The binder covers a largely hydrophobic patch of loops and a short helical stretch, with lysines among them, on a bacterial oxidoreductase of the short-chain dehydrogenase/reductase family.

Target sequence: MNIPDNWQPQDTLLDKRVILVTGAASGIGAATAKRCATAGATVILLDKSVPGLEQVYDEIESAGHAQPAIYPMDLEGASEKDYADLAETVEREFGQLDGLLHNAAMLGALVPMAHFETELWYKIMQINLNAPFLMTRACLELLMKSDDASVVFNSDAVGRHGKAYWGAYGISKAGLENLMQVLADEMETNTTVRFNSYDPGPVMTALRALAYPGEAPGKVPEPDEVIDPLLYLLSADSKNITGQQFSLGKNTTV

Starting minibinder, 64 residues: GEPDYPKFKKIFEEAYSRLYGQPVEVLSIELLGQDDEEFYLKIRYYFKSESEEDYKELDIVVEK

The two are predicted to dock like this:
């Protein structure tokens, strides 16, 4: 599914919304957090990188937007209690949660499944699949208090169709797609909480430059060029859309 | 098909030297796998200002 043709974010699109973004210190997460703030949201910036979070915080604040919050958290080592503490902190500091973007992920190794190291498998599943589940479950009562809460899962094409060598990463994204659909089906009838996924396609990040050294400059879009569907999905403009798999449209208007 | 290792070594050294702003040498390239479109490689490389023993290891993708 794609966003409507000619859709453009308005400056007030996310006014008064409280939105939690994971992986907010860099790449798509940082770009989305800044654009959400530009659209009027109060953003909660979650990542393990304190320096990266501070940079995004400073950019939002210096641009004159609502003061963001920083929540340093390492998802690899996080326990169920850590997610309960996060939800309690969000409730205490903001009293609401209107958006949750699951963007934090680890690529791991690109190797045959027969040679995939067990500890790396557990680490990737913990970060890419278990953390989105545990965090969403911990925040679910808070999300249900919102008039229009939206939970969005950043996905990948290798999670929608299996590809050799993409290992635990690809499988974790497939699991995440199913988790999104399970939550959407359970919550559609009795709540206003929505659950959708988005595949941005390939994006120019620091990690991609390292992983694709032969790739021509400008072949893939920058993070800010691929986040309009995330703004749409986090906003009331996508009200009543749940359980859907979104992609970056081929003819997406700027 | 087989990777053109001498060609890839040159391409990767040039790309990483630009990325890091300093000379990089590739010590080894190992084929991890491939499909019809791409090679999946493990590389070992180091900054020429440092020791070879301080090499870095990275999994990369190269179009055929």
């Amino acid at each position: 599914m794609n966003i409507p043709d000619n859709w453009q974010p308005q400056d007030t699109l996310l006014d008064k919304r409280v939105i939690l973004v994971t992986g907010a210190a860099s790449g798509i997460g940082a770009a989305t957090a800044k654009r959400c703030a530009t659209a009027g949201a109060t953003v909660i910036l979650l990542d393990k990188s304190v320096p990266g979070l501070e940079q995004v915080y400073d950019e939002i604040e210096s641009a004159g937007h609502a003061q963001p919050a920083i929540y340093p958290m390492d998802l690899e080592g996080a326990s169920e209690k850590d997610y309960a503490d996060l939800a309690e902190t969000v409730e205490r500091e903001f009293g609401q949660l209107d958006g949750l973007l699951h963007n934090a992920a680890m690529l791991g190794a690109l190797v045959p499944m027969a040679h995939f190291e067990t500890e790396l498998w557990y680490k990737i599943m913990q970060i890419n699949l278990n953390a989105p589940f545990l965090m969403t479950r911990a925040c679910l009562e808070l999300l249900m208090k919102s008039d229009d809460a939206s939970v969005v899962f950043n996905s990948d094409a290798v999670g929608r169709h299996g590809k050799a060598y993409w290992g635990a990463y690809g499988i974790s994204k497939a699991g995440l797609e199913n988790l999104m659909q399970v939550l959407a089906d359970e919550m559609e009838t009795n709540t206003t909480v929505r659950f959708n996924s988005y595949d941005p396609g390939p994006v120019m990040t620091a990690l991609r430059a390292l992983a694709y050294p032969g790739e021509a400059p400008g072949k893939v879009p920058e993070p800010d060029e691929v986040i309009d569907p995330l703004l749409y999905l986090l906003s009331a403009d996508s009200k009543n859309i749940t359980g859907q798999q979104f992609s970056l449209g081929k003819n997406t208007t700027v | 098909g087989e990777p053109d290792y001498p060609k890839f070594k040159k391409i990767f050294e040039e790309a990483y030297s630009r990325l890091y702003g300093q000379p990089v040498e590739v010590l080894s390239i190992e084929l991890l796998g491939q499909d019809d479109e791409e090679f999946y490689l493990k590389i070992r490389y180091y900054f020429k200002s440092e020791s070879e023993e301080d090499y870095k290891e990275l999994d990369i993708v190269v179009e055929k």

All structures here are computer models, and every effect on binding is predicted from them rather than measured.

What does Y16->I, in the binder's first helix, do?

Prediction: The candidate is predicted to bind far worse than the starting design. Y16 hydrogen-bonds to the backbone of target L210 and rests against L210 and P213. Isoleucine has neither the hydroxyl nor the reach, which may be why no reliable complex emerges. The starting design remains the current lead.

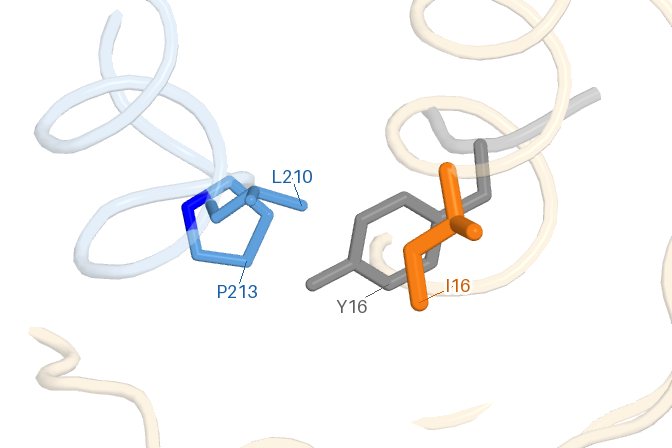
Y16->I beside target L210 and P213, with the old side chain gray, the new one orange and target residues blue. In every panel, a dashed line is a polar contact in that particular model; the discussion ignores those that don't recur across predictions.

How does G33->I/D59->F, on the first and third strands, fare?

Prediction: The predicted effect is strongly negative. In the current lead, G33 grazes target Y165 and D59 hydrogen-bonds to the backbone of target L110. The candidate cannot be placed with confidence. The loss of that bond or the added bulk at either position could be responsible.

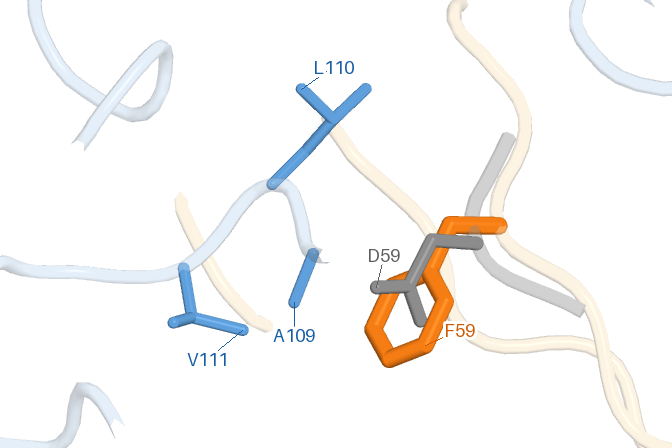
D59->F, overlaid on the earlier pose, with target A109, L110 and V111.

What follows from A15->M in the first helix?

Prediction: This mutation is predicted to destabilize the complex severely. A15 sits against target P213, and with methionine the binding geometry becomes uncertain. The spot probably has room for only a small side chain.

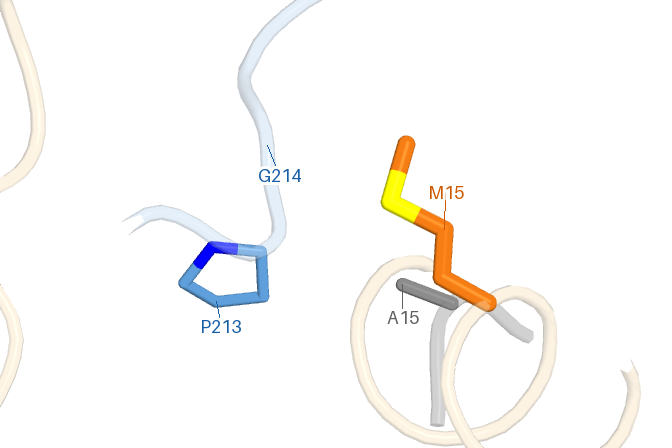
A15->M, superimposed on the earlier pose, near target P213 and G214.

What happens with G33->W/Y40->T, on the first and second strands?

Prediction: The pair is predicted to diminish binding sharply. G33 only brushes target Y165, but Y40 lies against target L110, Y165 and W166 and hydrogen-bonds to W166. No convincing arrangement is found for the candidate. Threonine likely cannot span that patch, though tryptophan at 33 may also interfere.

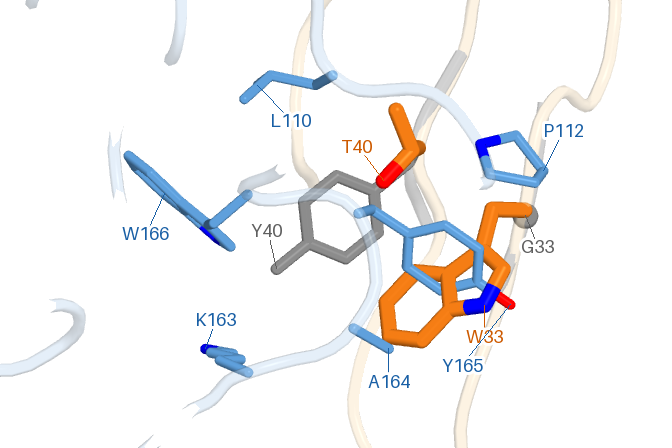
G33->W/Y40->T, overlaid on the earlier pose, among target residues including L110, Y165 and W166.

How does the complex respond to E38->S on the second strand?

Prediction: Much worse binding is predicted. E38 forms a salt bridge with target K163, which a short, neutral serine cannot reproduce. The candidate has no dependable placement, suggesting that this charge pair helps position the binder.

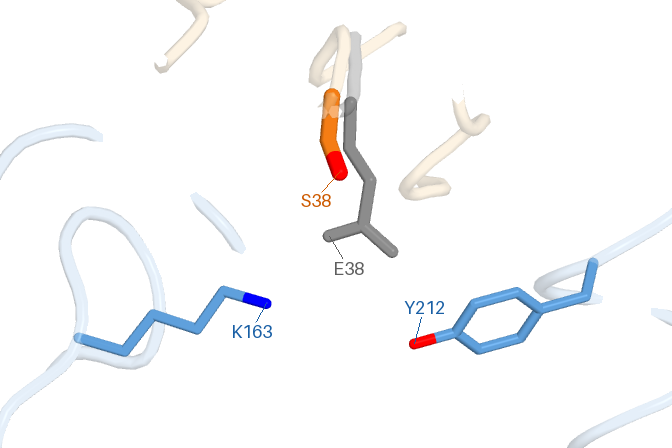
E38->S, set onto the earlier pose, with target K163 and Y212.

What about V61->A on the third strand?

Prediction: The predicted effect is negative, and large. V61 makes a backbone-to-backbone hydrogen bond with target A211 and leans on Y212. Alanine could in principle keep that bond, yet no trustworthy complex results. Valine's packing and its preference for strands may both matter.

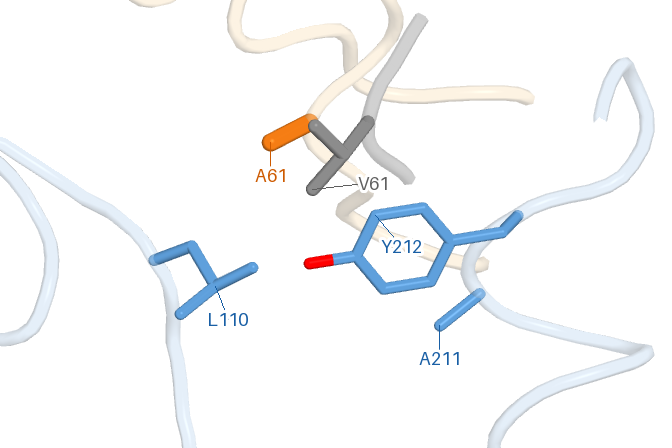
V61->A, overlaid on the earlier pose, beside target L110, A211 and Y212.

What does L58->Q, also on the third strand, bring?

Prediction: The candidate is predicted to bind better. Leucine and glutamine both lie against target L210, so the contacts do not explain the gain. A polar tip may simply suit a partly exposed position. This candidate becomes the current lead.

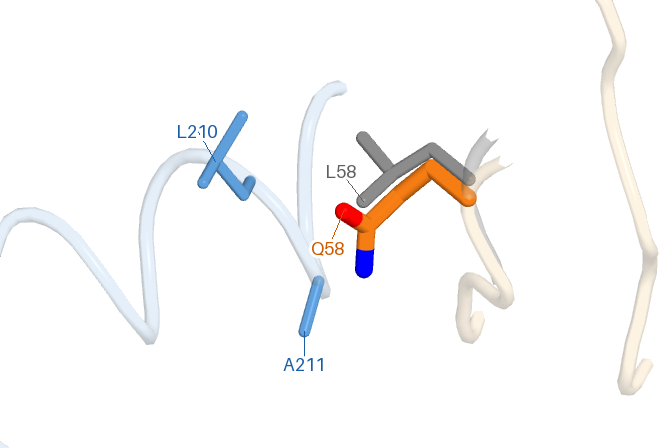
L58->Q next to target L210 and A211.

How does Q58->F/V61->M, both on that strand, compare?

Prediction: Together they are predicted to destabilize the complex greatly. In the current lead, Q58 touches target L210, while V61 bonds to the backbone of A211 and contacts Y212. The candidate's position on the target is unresolved. Either larger side chain might crowd the interface, and the current lead keeps Q58 and V61.

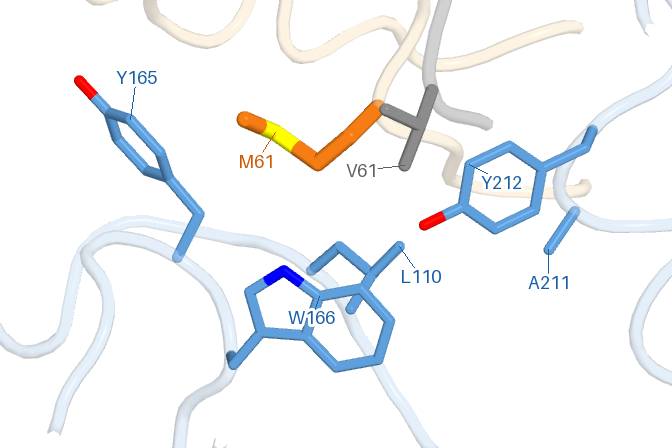
V61->M, superimposed on the earlier pose, with target L110, Y165, W166, A211 and Y212.

What is the effect of V62->M, further along the third strand?

Prediction: It is predicted to boost binding. V62 has no consistent contact with the target, whereas methionine just reaches P213 and G214. Elsewhere, binder F12, Q58 and D59 lose packing against target P213, L210 and L110 respectively, and binder E63 comes near the like-charged target E215. The longer reach may help, but these mixed changes do not clearly account for the gain. M62 joins Q58 in the current lead.

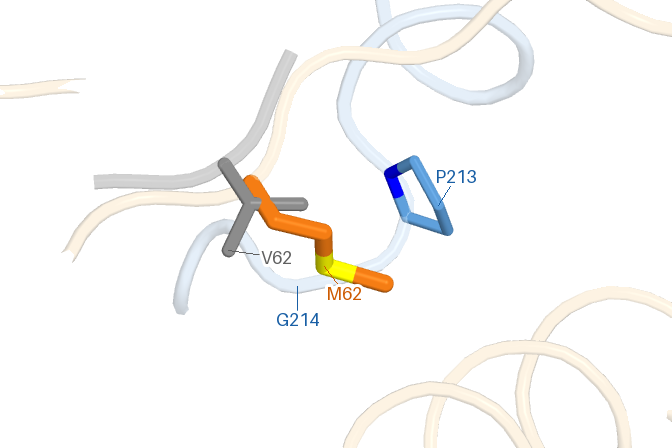
V62->M beside target P213 and G214.

How does Y40->W, on the second strand, fare?

Prediction: This candidate is predicted to bind worse. Tryptophan keeps contact with target L110 and Y165 and adds K163, but gives up tyrosine's packing and hydrogen bond with W166. Binder D59 also loses its bond to target L110. Those losses seem to outweigh any relief from binder E63 moving away from target E215, and Y40 stays.

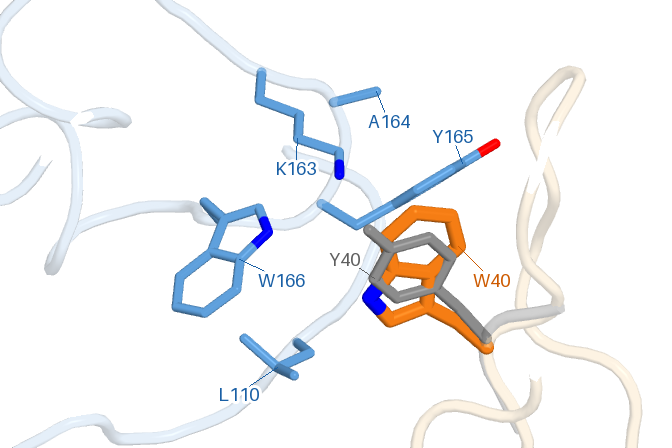
Y40->W among target L110, K163, A164, Y165 and W166.

What comes of V61->L on the third strand?

Prediction: The predicted effect is negative. Leucine retains the backbone bond with target A211 and the contact with Y212, and even adds one with L110, so the contacts leave the result unexplained. Valine's compact, beta-branched shape may support the strand better. The current lead is unchanged.

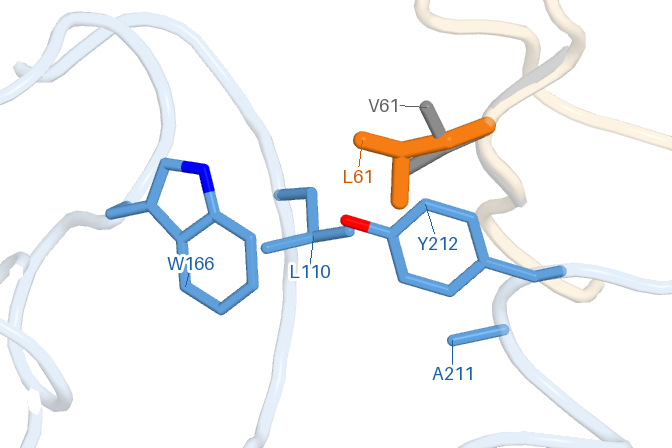
V61->L with target L110, W166, A211 and Y212.

What does Y40->E do on the second strand?

Prediction: It is predicted to diminish binding drastically. Tyrosine covers target L110, Y165 and W166 and hydrogen-bonds to the last, while glutamate yields no credible bound arrangement. Replacing a ring with a charge against this hydrophobic patch is probably costly.

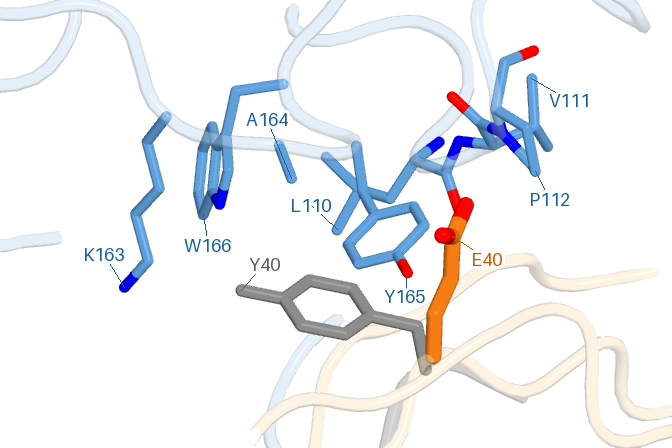
Y40->E, overlaid on the earlier pose, near target residues including L110, K163, Y165 and W166.

What happens with F12->I/D35->T, in the first helix and a loop?

Prediction: The pair is predicted to stabilize the complex. I12 settles against target P213, which F12 only skims in the current lead. T35 rests on target Y165, whereas D35 grazes K163. Binder Q58 regains its contact with target L210, M62 sits more firmly on P213 and G214, and binder E63 is no longer near target E215. Closer packing plausibly explains the gain, though neither mutation can be credited alone. Both are carried forward.

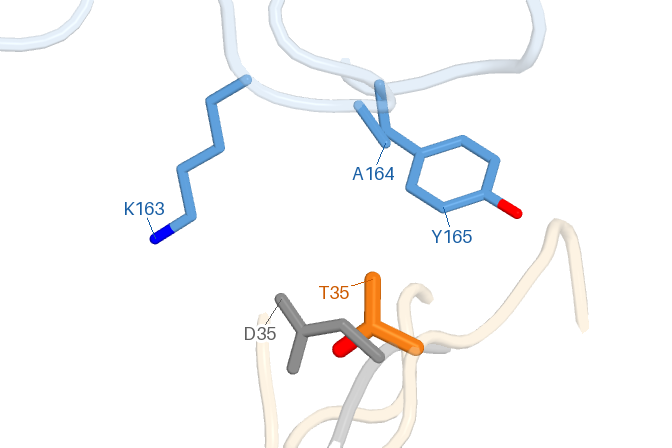
D35->T beside target K163, A164 and Y165.

How does Y16->L, in the first helix, compare?

Prediction: Worse binding is predicted. Tyrosine's hydrogen bond to target L210 and its packing against L210 and P213 shrink to a glancing contact with L210. Binder I12 also loses its hold on P213. As with isoleucine, an aliphatic side chain appears unable to replace the ring and hydroxyl, so Y16 stays.

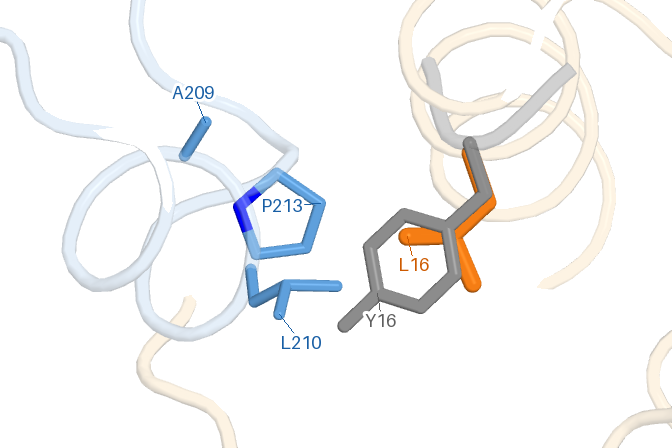
Y16->L near target A209, L210 and P213.

What about E63->Q on the third strand?

Prediction: The predicted effect is about neutral. E63 forms a salt bridge with target K219 in the starting design but hardly reaches it in the current lead, and glutamine makes no lasting target contact. There is apparently little to lose here, and the mutation is not kept.

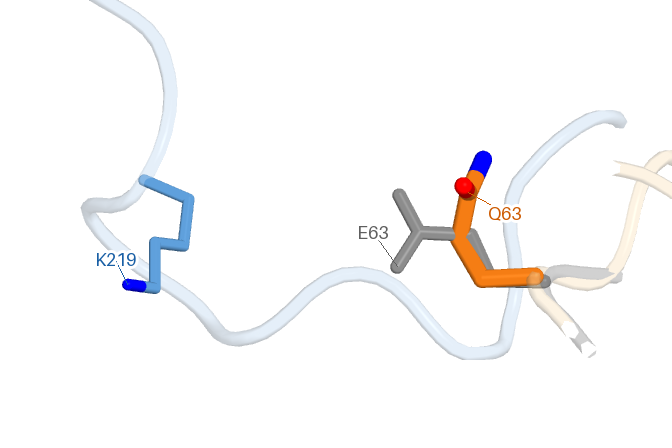
E63->Q with target K219.

The best design overall carries F12->I/D35->T/L58->Q/V62->M. It is predicted to bind far better than the start, and its interface is modelled with confidence.

Final sequence: GEPDYPKFKKIIEEAYSRLYGQPVEVLSIELLGQTDEEFYLKIRYYFKSESEEDYKEQDIVMEK

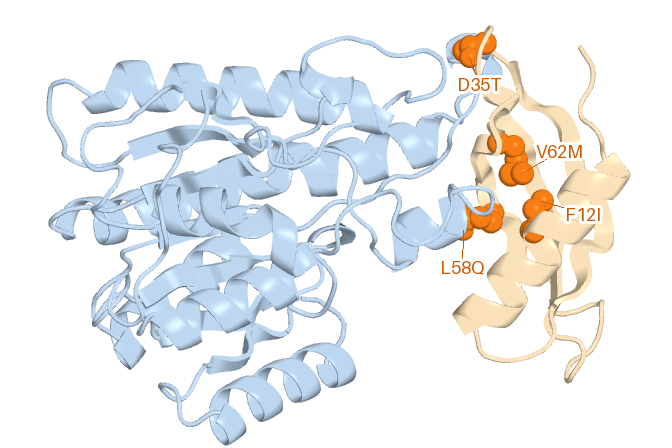
The whole final complex, with the target pale blue, the binder pale orange and side chains that differ from the start as orange spheres.

The predictions favor a binder that holds two parts of this target with tyrosines: Y16 against target L210 and P213, and Y40 against target L110, Y165 and W166, each combining ring packing with a hydrogen bond. They also favor glutamate at binder position 38 opposite target K163, and valine at 61, where the binder's backbone pairs with target A211. Binder D59 supplies a hydrogen bond to target L110, though it is never varied alone.

Around these anchors, the predictions prefer a small residue at binder position 15, glutamine at 58, methionine at 62, and isoleucine at 12 together with threonine at 35. The charge at 63 appears dispensable. They disfavor aliphatic replacements at 16, tryptophan or glutamate at 40, loss of the acid at 38, bulk at 15, and either shrinking or enlarging V61. Large residues at 33 are suspect too, but appear only alongside other mutations.